Interviewer: A tryptophan sits among the hydrophobic side chains of a helix near the end of our target, a hemin receptor from a Rhodospirillaceae bacterium. The binder is a nanobody, numbered sequentially rather than by an antibody scheme.

The target sequence is: MNEKPIVPDGVGPHELRELDLMLAGEKPLAMFVDEDPGNFIIPEADFDPHVQAGTFIKGEAVYRKPDVSYAPRHVYFALPSEGWRIDAMHAINEAICTGRRKATDEDEREIGRLLGYSRAQVQAFLDWRNQLQP

The starting nanobody is: EVQLVESGGGLVQPGGSLRLSCAASGFPFSFYAMSWVRQAPGKGLEWVSYISSGGDNTNYADSVKGRFTISRDNSKNTLYLQMNSLRAEDTASYYCARLPTIESPKFVWGQGTLVTVSS

Predicted starting complex, target first:
Amino acid sequence: MNEKPIVPDGVGPHELRELDLMLAGEKPLAMFVDEDPGNFIIPEADFDPHVQAGTFIKGEAVYRKPDVSYAPRHVYFALPSEGWRIDAMHAINEAICTGRRKATDEDEREIGRLLGYSRAQVQAFLDWRNQLQP
Amino acid sequence: EVQLVESGGGLVQPGGSLRLSCAASGFPFSFYAMSWVRQAPGKGLEWVSYISSGGDNTNYADSVKGRFTISRDNSKNTLYLQMNSLRAEDTASYYCARLPTIESPKFVWGQGTLVTVSS
């Protein structure tokens, strides 16, 4: 077994804590990705009662390319005053996932900002990811 | 459970070709960018190639440009590396890697497949 790269400090601080952070008002938007058709486990069922209670609002979309029977399904949860973040995230993901344009570093920064990561956390992630490719 | 399983390695003469495959399961494959990484005996990791989630953006290490081609078939959850004009210095274990996202920062790679280029 070869050594895996280790996730650096400051990368992914919201992972597995999205619900808790949103309930505390500390994270404005969470995004989870499934497939259509498909059946991966995402924490949608943990969030849905809070949407019913009015604590969160929900968006979802399937981003299908022409001539492809298979597509990512995105589920968004936001704090009630942060619904504009769902619209902004949707616009970015639709363009990229449907192939209308290529993703850029600016898109990654905006995605991170919309999800409630700091500029430093987004930069730590970008530096990390750039080490994992040519 | 997230899994990446590489195959297609073996012994080949210089100038020969091999096609590596990587079967992915347990995650939405089409959402993730992917890489091939290799490790020669006694050496560090070298990031060989990158492909975007949709397959329309690729990049290569200078050492393999023009000889290797990365591709993916999202309908089959499979990543490929076509290796042509193989050289002795291409001898390595080759690993398929799922690149992290900001919400899913965990690096995932497989068990590897050994490629030996020898006369």

How do they meet?

Designer: The binder's CDR3 lies against that tryptophan, target W128, and nearby F125. CDR1 reaches the target strands around V33 and H74, while the framework touches both ends of the target chain. All structures and changes in binding here are computed predictions, with no measurement to confirm them. Each trial modifies the template, meaning the best design so far.

Interviewer: What happens with F31L/I102S?

Designer: Predicted binding is greatly reduced, so the template stays. In it, binder F31 in CDR1 rests on target V33 and H74, and binder I102 in CDR3 on target Y117, V122 and F125. A small, polar serine plausibly suits that hydrophobic patch poorly, but the variant cannot be placed reliably, and either replacement could be responsible.

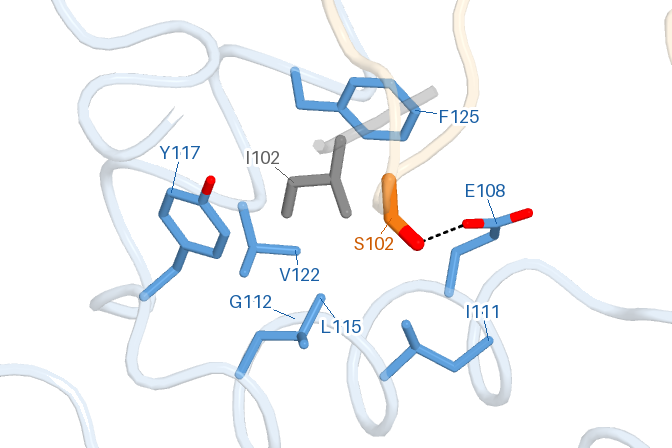
I102S is shown near target Y117, V122 and F125, with the old side chain gray, the new one orange and target residues blue. Only one of the repeated predictions is pictured each time, with dashes for its possible hydrogen bonds; the description keeps to bonds found in a majority of the models.

Interviewer: And F31M/S104D?

Designer: The modelled interaction gets stronger, and this becomes the template. Binder M31 keeps target H74 and trades V33 for P72 and C97, perhaps because a flexible chain reaches where a ring cannot. In CDR3, D104 puts a like charge near target E15, yet binder K106 gains a salt bridge to that same glutamate. Neither replacement can take the credit alone.

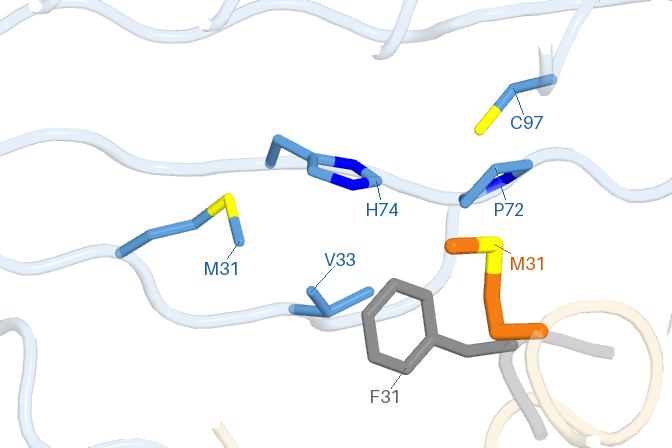
Binder F31M is shown with target V33, P72, H74 and C97.

Interviewer: How does F27M/D56E/P100R fare?

Designer: It is predicted to bind far more weakly and is dropped. In the template, binder F27 in CDR1 grazes target F40, D56 in CDR2 meets target K102, and P100 in CDR3 nestles against target F125, W128 and L132. A long, charged arginine probably fits that nonpolar surface badly, though there is no trustworthy pose to show it.

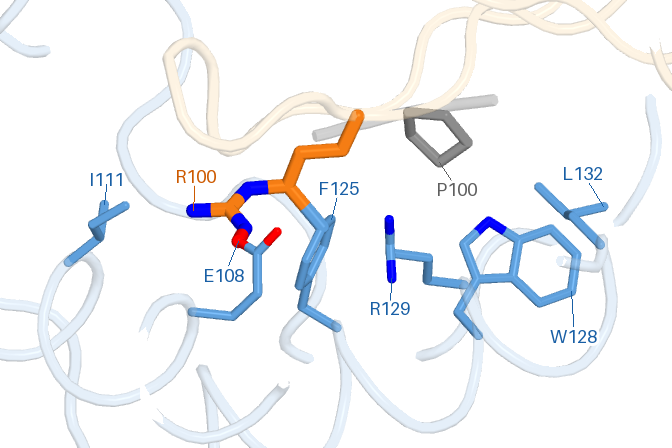
P100R is shown with target F125, W128, R129 and L132.

Interviewer: What about F107I alone?

Designer: Predicted binding is improved, and I107 joins the template. This CDR3 residue touches target P5, W128 and L132, just as the phenylalanine does. Meanwhile, framework L45 gains target E3 and K4, and framework W47 gains target P5. The smaller hydrophobic side chain may let the framework settle closer.

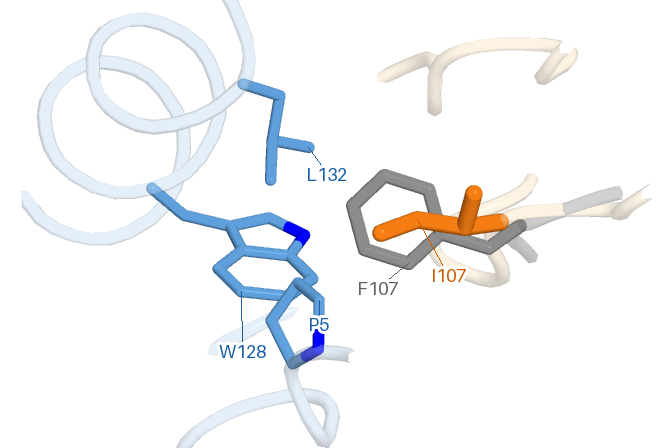
F107I is shown with target P5, W128 and L132.

Interviewer: What does E103A do?

Designer: Predicted binding is essentially unchanged, so the template keeps E103. That CDR3 glutamate forms a salt bridge with target K27, hydrogen-bonds to Y117 and lies against L115, but it also sits near the target's negative E18. Alanine makes only glancing contact, while binder I102 gains a backbone hydrogen bond to target E108. The losses and gains may cancel.

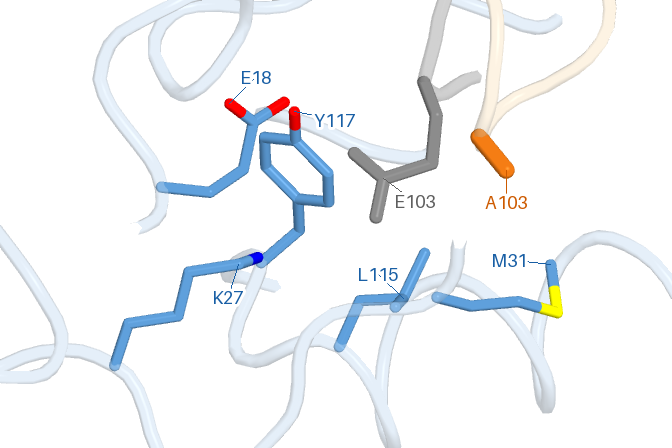
E103A is shown with target E18, K27, L115 and Y117.

Interviewer: And G26L/Y50S/P105I?

Designer: The modelled interaction gets weaker, and none is kept. Binder L26 in CDR1 finds no lasting partner, while S50 in CDR2 retains the tyrosine's contact with target Q133 and adds a hydrogen bond. In CDR3, I105 adds target V7 and V11, and its backbone bond moves from target W128 to E15. Elsewhere, binder S35 loses its bond to target L132, and binder L45 leaves target E3 and K4. Local gains may come at the expense of the wider fit.

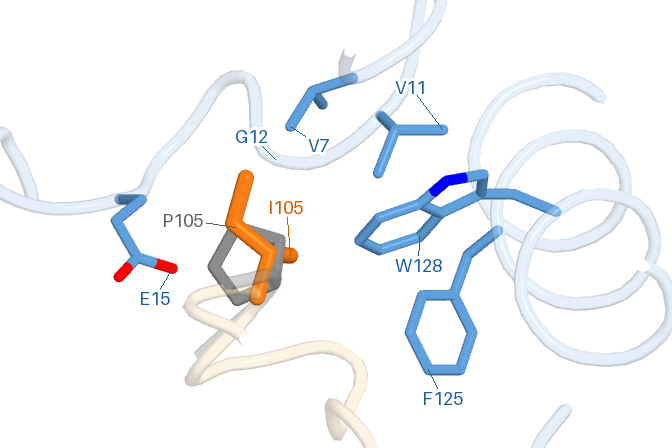
P105I is shown with target V7, V11, E15 and W128.

Interviewer: What comes of M31S/P105L?

Designer: This pair is predicted to bind more weakly, leaving the template as it is. Serine gives up the methionine's packing against target P72, H74 and C97. Binder L105 behaves much like isoleucine there, reaching target V7 and V11 but losing the backbone bond to W128. Either the emptied space in CDR1 or the altered CDR3 could explain it.

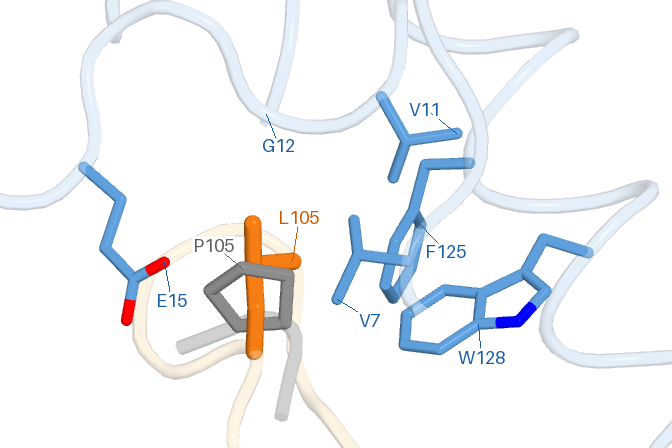
P105L is shown with target V7, V11, E15, F125 and W128.

Interviewer: And S30A by itself?

Designer: Predicted binding is reduced, so the template is unaltered. Both serine and alanine at this CDR1 position lie against target Y70, although binder S75 loses its contact with that ring. The contacts say little about why removing the hydroxyl matters.

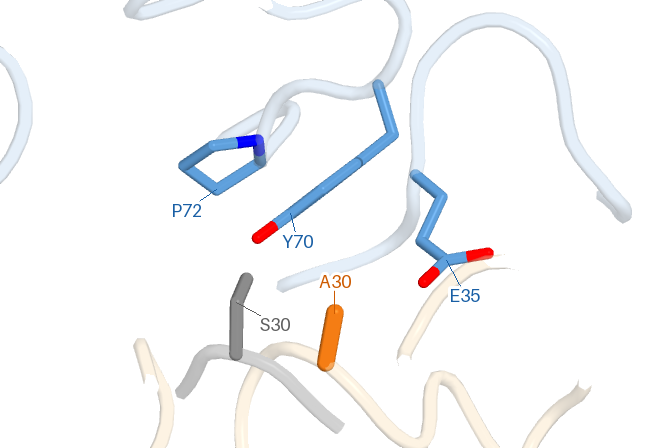
S30A is shown with target E35, Y70 and P72.

Interviewer: What about S30A/S53A/E103A?

Designer: Together they give a design predicted to bind more tightly, which becomes the template. The binder shifts position. Its A30 leaves target Y70 to brush I96 and A103, its A53 in CDR2 comes just within reach of target A103, and its own A103 gives up the glutamate's polar contacts. Binder M31 trades target P72 for I96, binder P28 picks up P72, and binder E1 gains a backbone bond to target E35.

On the same template, S30A alone is unfavorable and E103A neutral, so the small side chains may jointly permit a different seating. S53A is not tested alone, and its share is unknown.

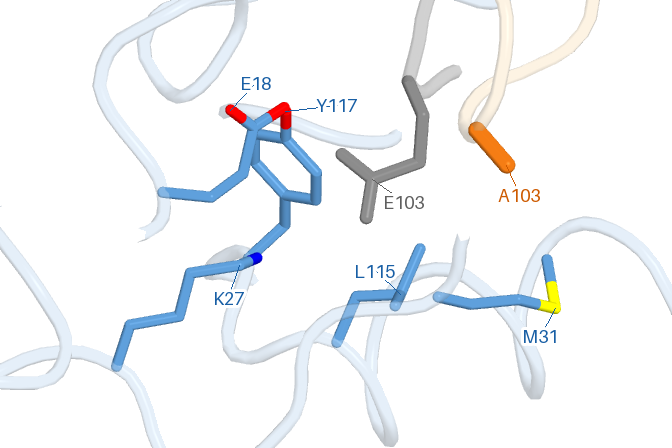
E103A is shown with target E18, K27, M31, L115 and Y117.

Interviewer: How does F27K/G54L turn out?

Designer: The modelled interaction gets much weaker, and both are discarded. Binder K27 lacks the backbone bond that F27 makes to target Y70. In CDR2, position 54 goes from skimming target K102 and A103 to skimming I96 and C97. The binder moves again, losing the new contacts of its E1, P28 and M31. Added charge or bulk may be incompatible with the template's seating.

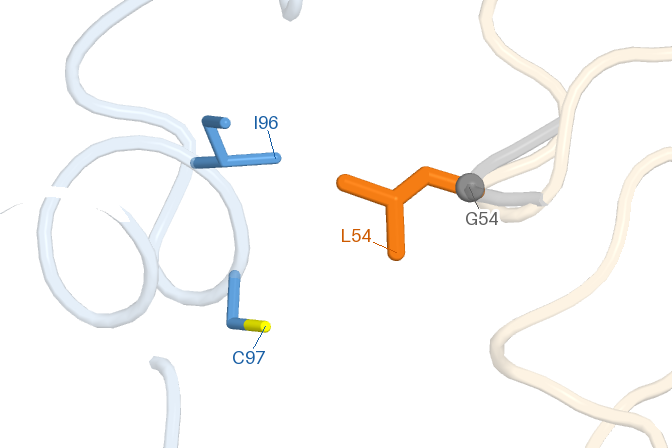
G54L is shown with target I96 and C97, with the old binder laid onto the new pose.

Interviewer: And P28T/T101S?

Designer: Predicted binding stays about the same, as does the template. In CDR1, position 28 exchanges target V33 and P72 for C97, which binder M31 releases. In CDR3, serine, like threonine, only lightly touches target E108, F125 and R129. Both positions seem to tolerate these small polar residues, even though binder E1 and N74 lose backbone bonds.

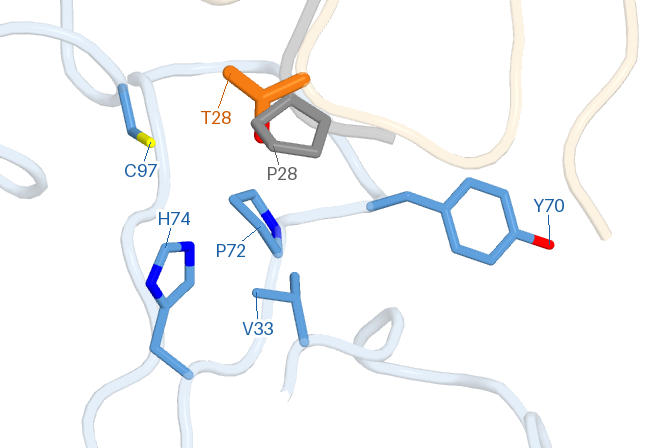
P28T is shown with target V33, P72 and C97.

Interviewer: What does S35F do?

Designer: It is predicted to bind more weakly, so serine stays. Binder S35, at the end of CDR1, hydrogen-bonds to the backbone of target L132. Phenylalanine cannot make that bond and hardly touches the leucine. Binder P100 and I107 also lose L132, and binder N59 loses its bond to target Q133, suggesting that the ring displaces the target's tail.

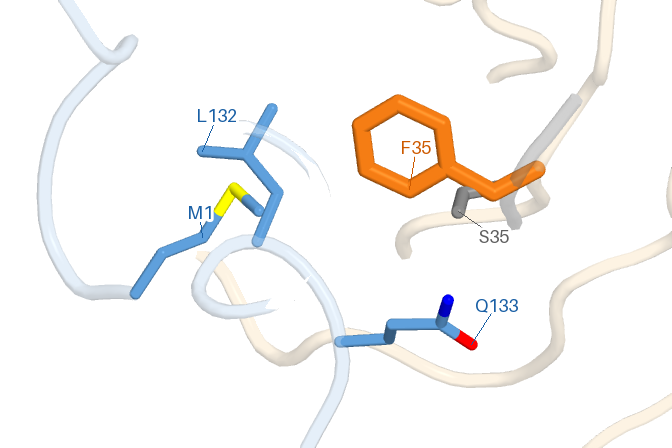
S35F is shown with target M1, L132 and Q133.

Interviewer: What about P100R/K106R?

Designer: Predicted binding is sharply reduced, and the template stands. Binder P100 has its hydrophobic contacts plus a backbone bond to target R129, whereas K106, also in CDR3, now only grazes target E15. No reliable pose emerges. Since both trials containing P100R end this way, I suspect that replacement, though neither isolates it.

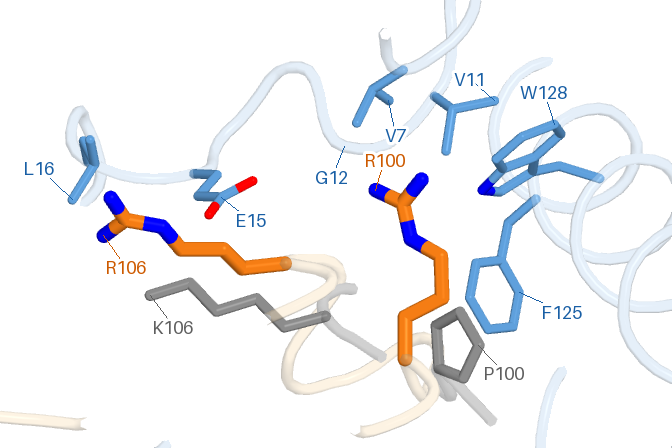
P100R/K106R is shown with target V7, E15, F125 and W128.

Interviewer: And G26L/P100L?

Designer: The modelled interaction gets weaker, so neither is carried forward. Binder L26 now rests against target Y70. Binder L100 keeps target F125, W128 and the backbone bond to R129, but swaps L132 for V7. Binder E1 loses target E35, and binder I107 loses target P5. Leucine seems to match this surface better than arginine, but either new leucine could disturb the fit.

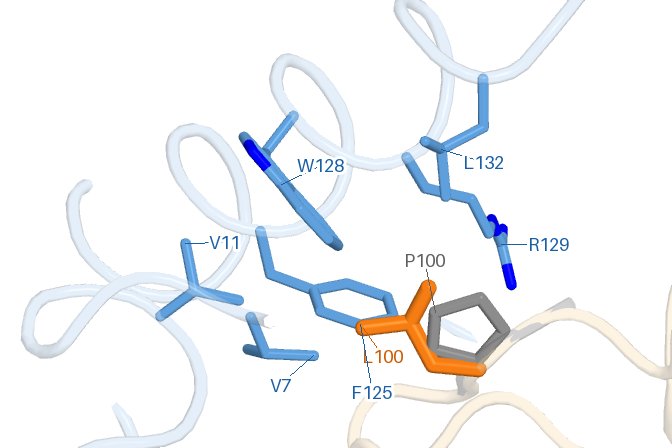
P100L is shown with target V7, F125, W128, R129 and L132.

Interviewer: What happens with Y50E/P100Q?

Designer: That design is predicted to bind much more weakly and is set aside. Binder E50 scarcely reaches target Q133, where the tyrosine packs. Binder Q100 stays against the helix but loses target L132 and the backbone bond to R129. The pose changes, and binder S35 loses its bond too. A polar amide on a hydrophobic surface and the missing aromatic ring may both contribute.

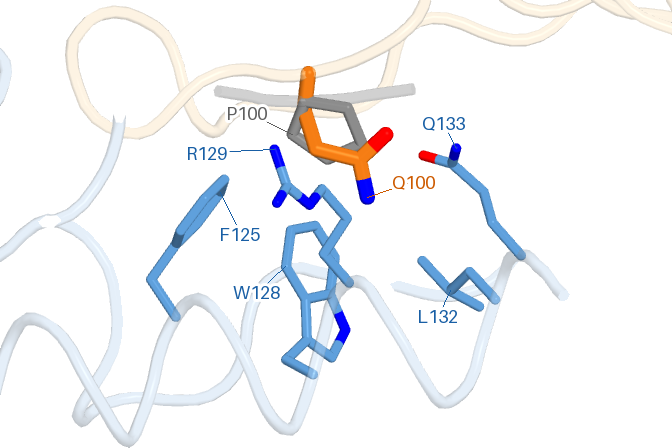
P100Q is shown with target F125, W128, R129, L132 and Q133.

Interviewer: Which design is best overall?

Designer: The one carrying S30A/F31M/S53A/E103A/S104D/F107I. It is predicted to bind far more tightly than the start, and its interface is modelled with confidence.

Its sequence is: EVQLVESGGGLVQPGGSLRLSCAASGFPFAMYAMSWVRQAPGKGLEWVSYISAGGDNTNYADSVKGRFTISRDNSKNTLYLQMNSLRAEDTASYYCARLPTIADPKIVWGQGTLVTVSS

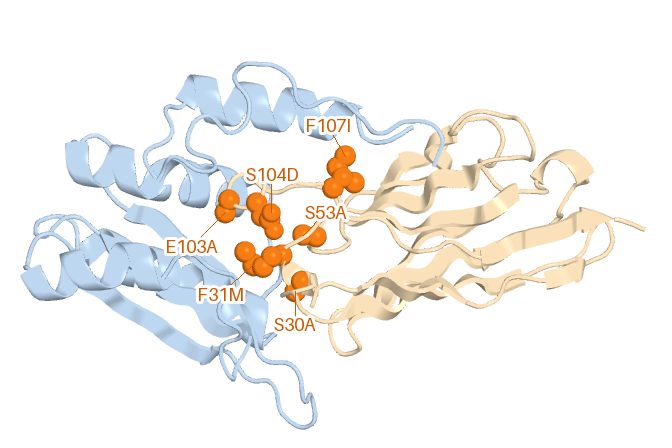
The whole final complex is shown with the target pale blue, the binder pale orange and side chains that differ from the start as orange spheres.

Interviewer: So what does this target want from a binder?

Designer: The predictions favor compact hydrophobic side chains in CDR3: proline at 100 against target F125, W128 and L132, isoleucine at 102 among target I111, Y117 and V122, and isoleucine at 107 between target P5 and L132. In CDR1 they favor methionine at 31, beside target I96 and C97. Along the target's tail, from L132 to P134, they favor a small hydrogen-bonding serine at binder 35, with aromatic W47 and Y50 alongside. Alanines at binder 30, 53 and 103 are favored as a set.

They disfavor a bulky ring at binder 35. With less certainty, because these replacements come in combinations, they also argue against charged or polar residues at 100, serine at 31 or 102, lysine at 27, and larger aliphatic side chains at 26, 54 or 105.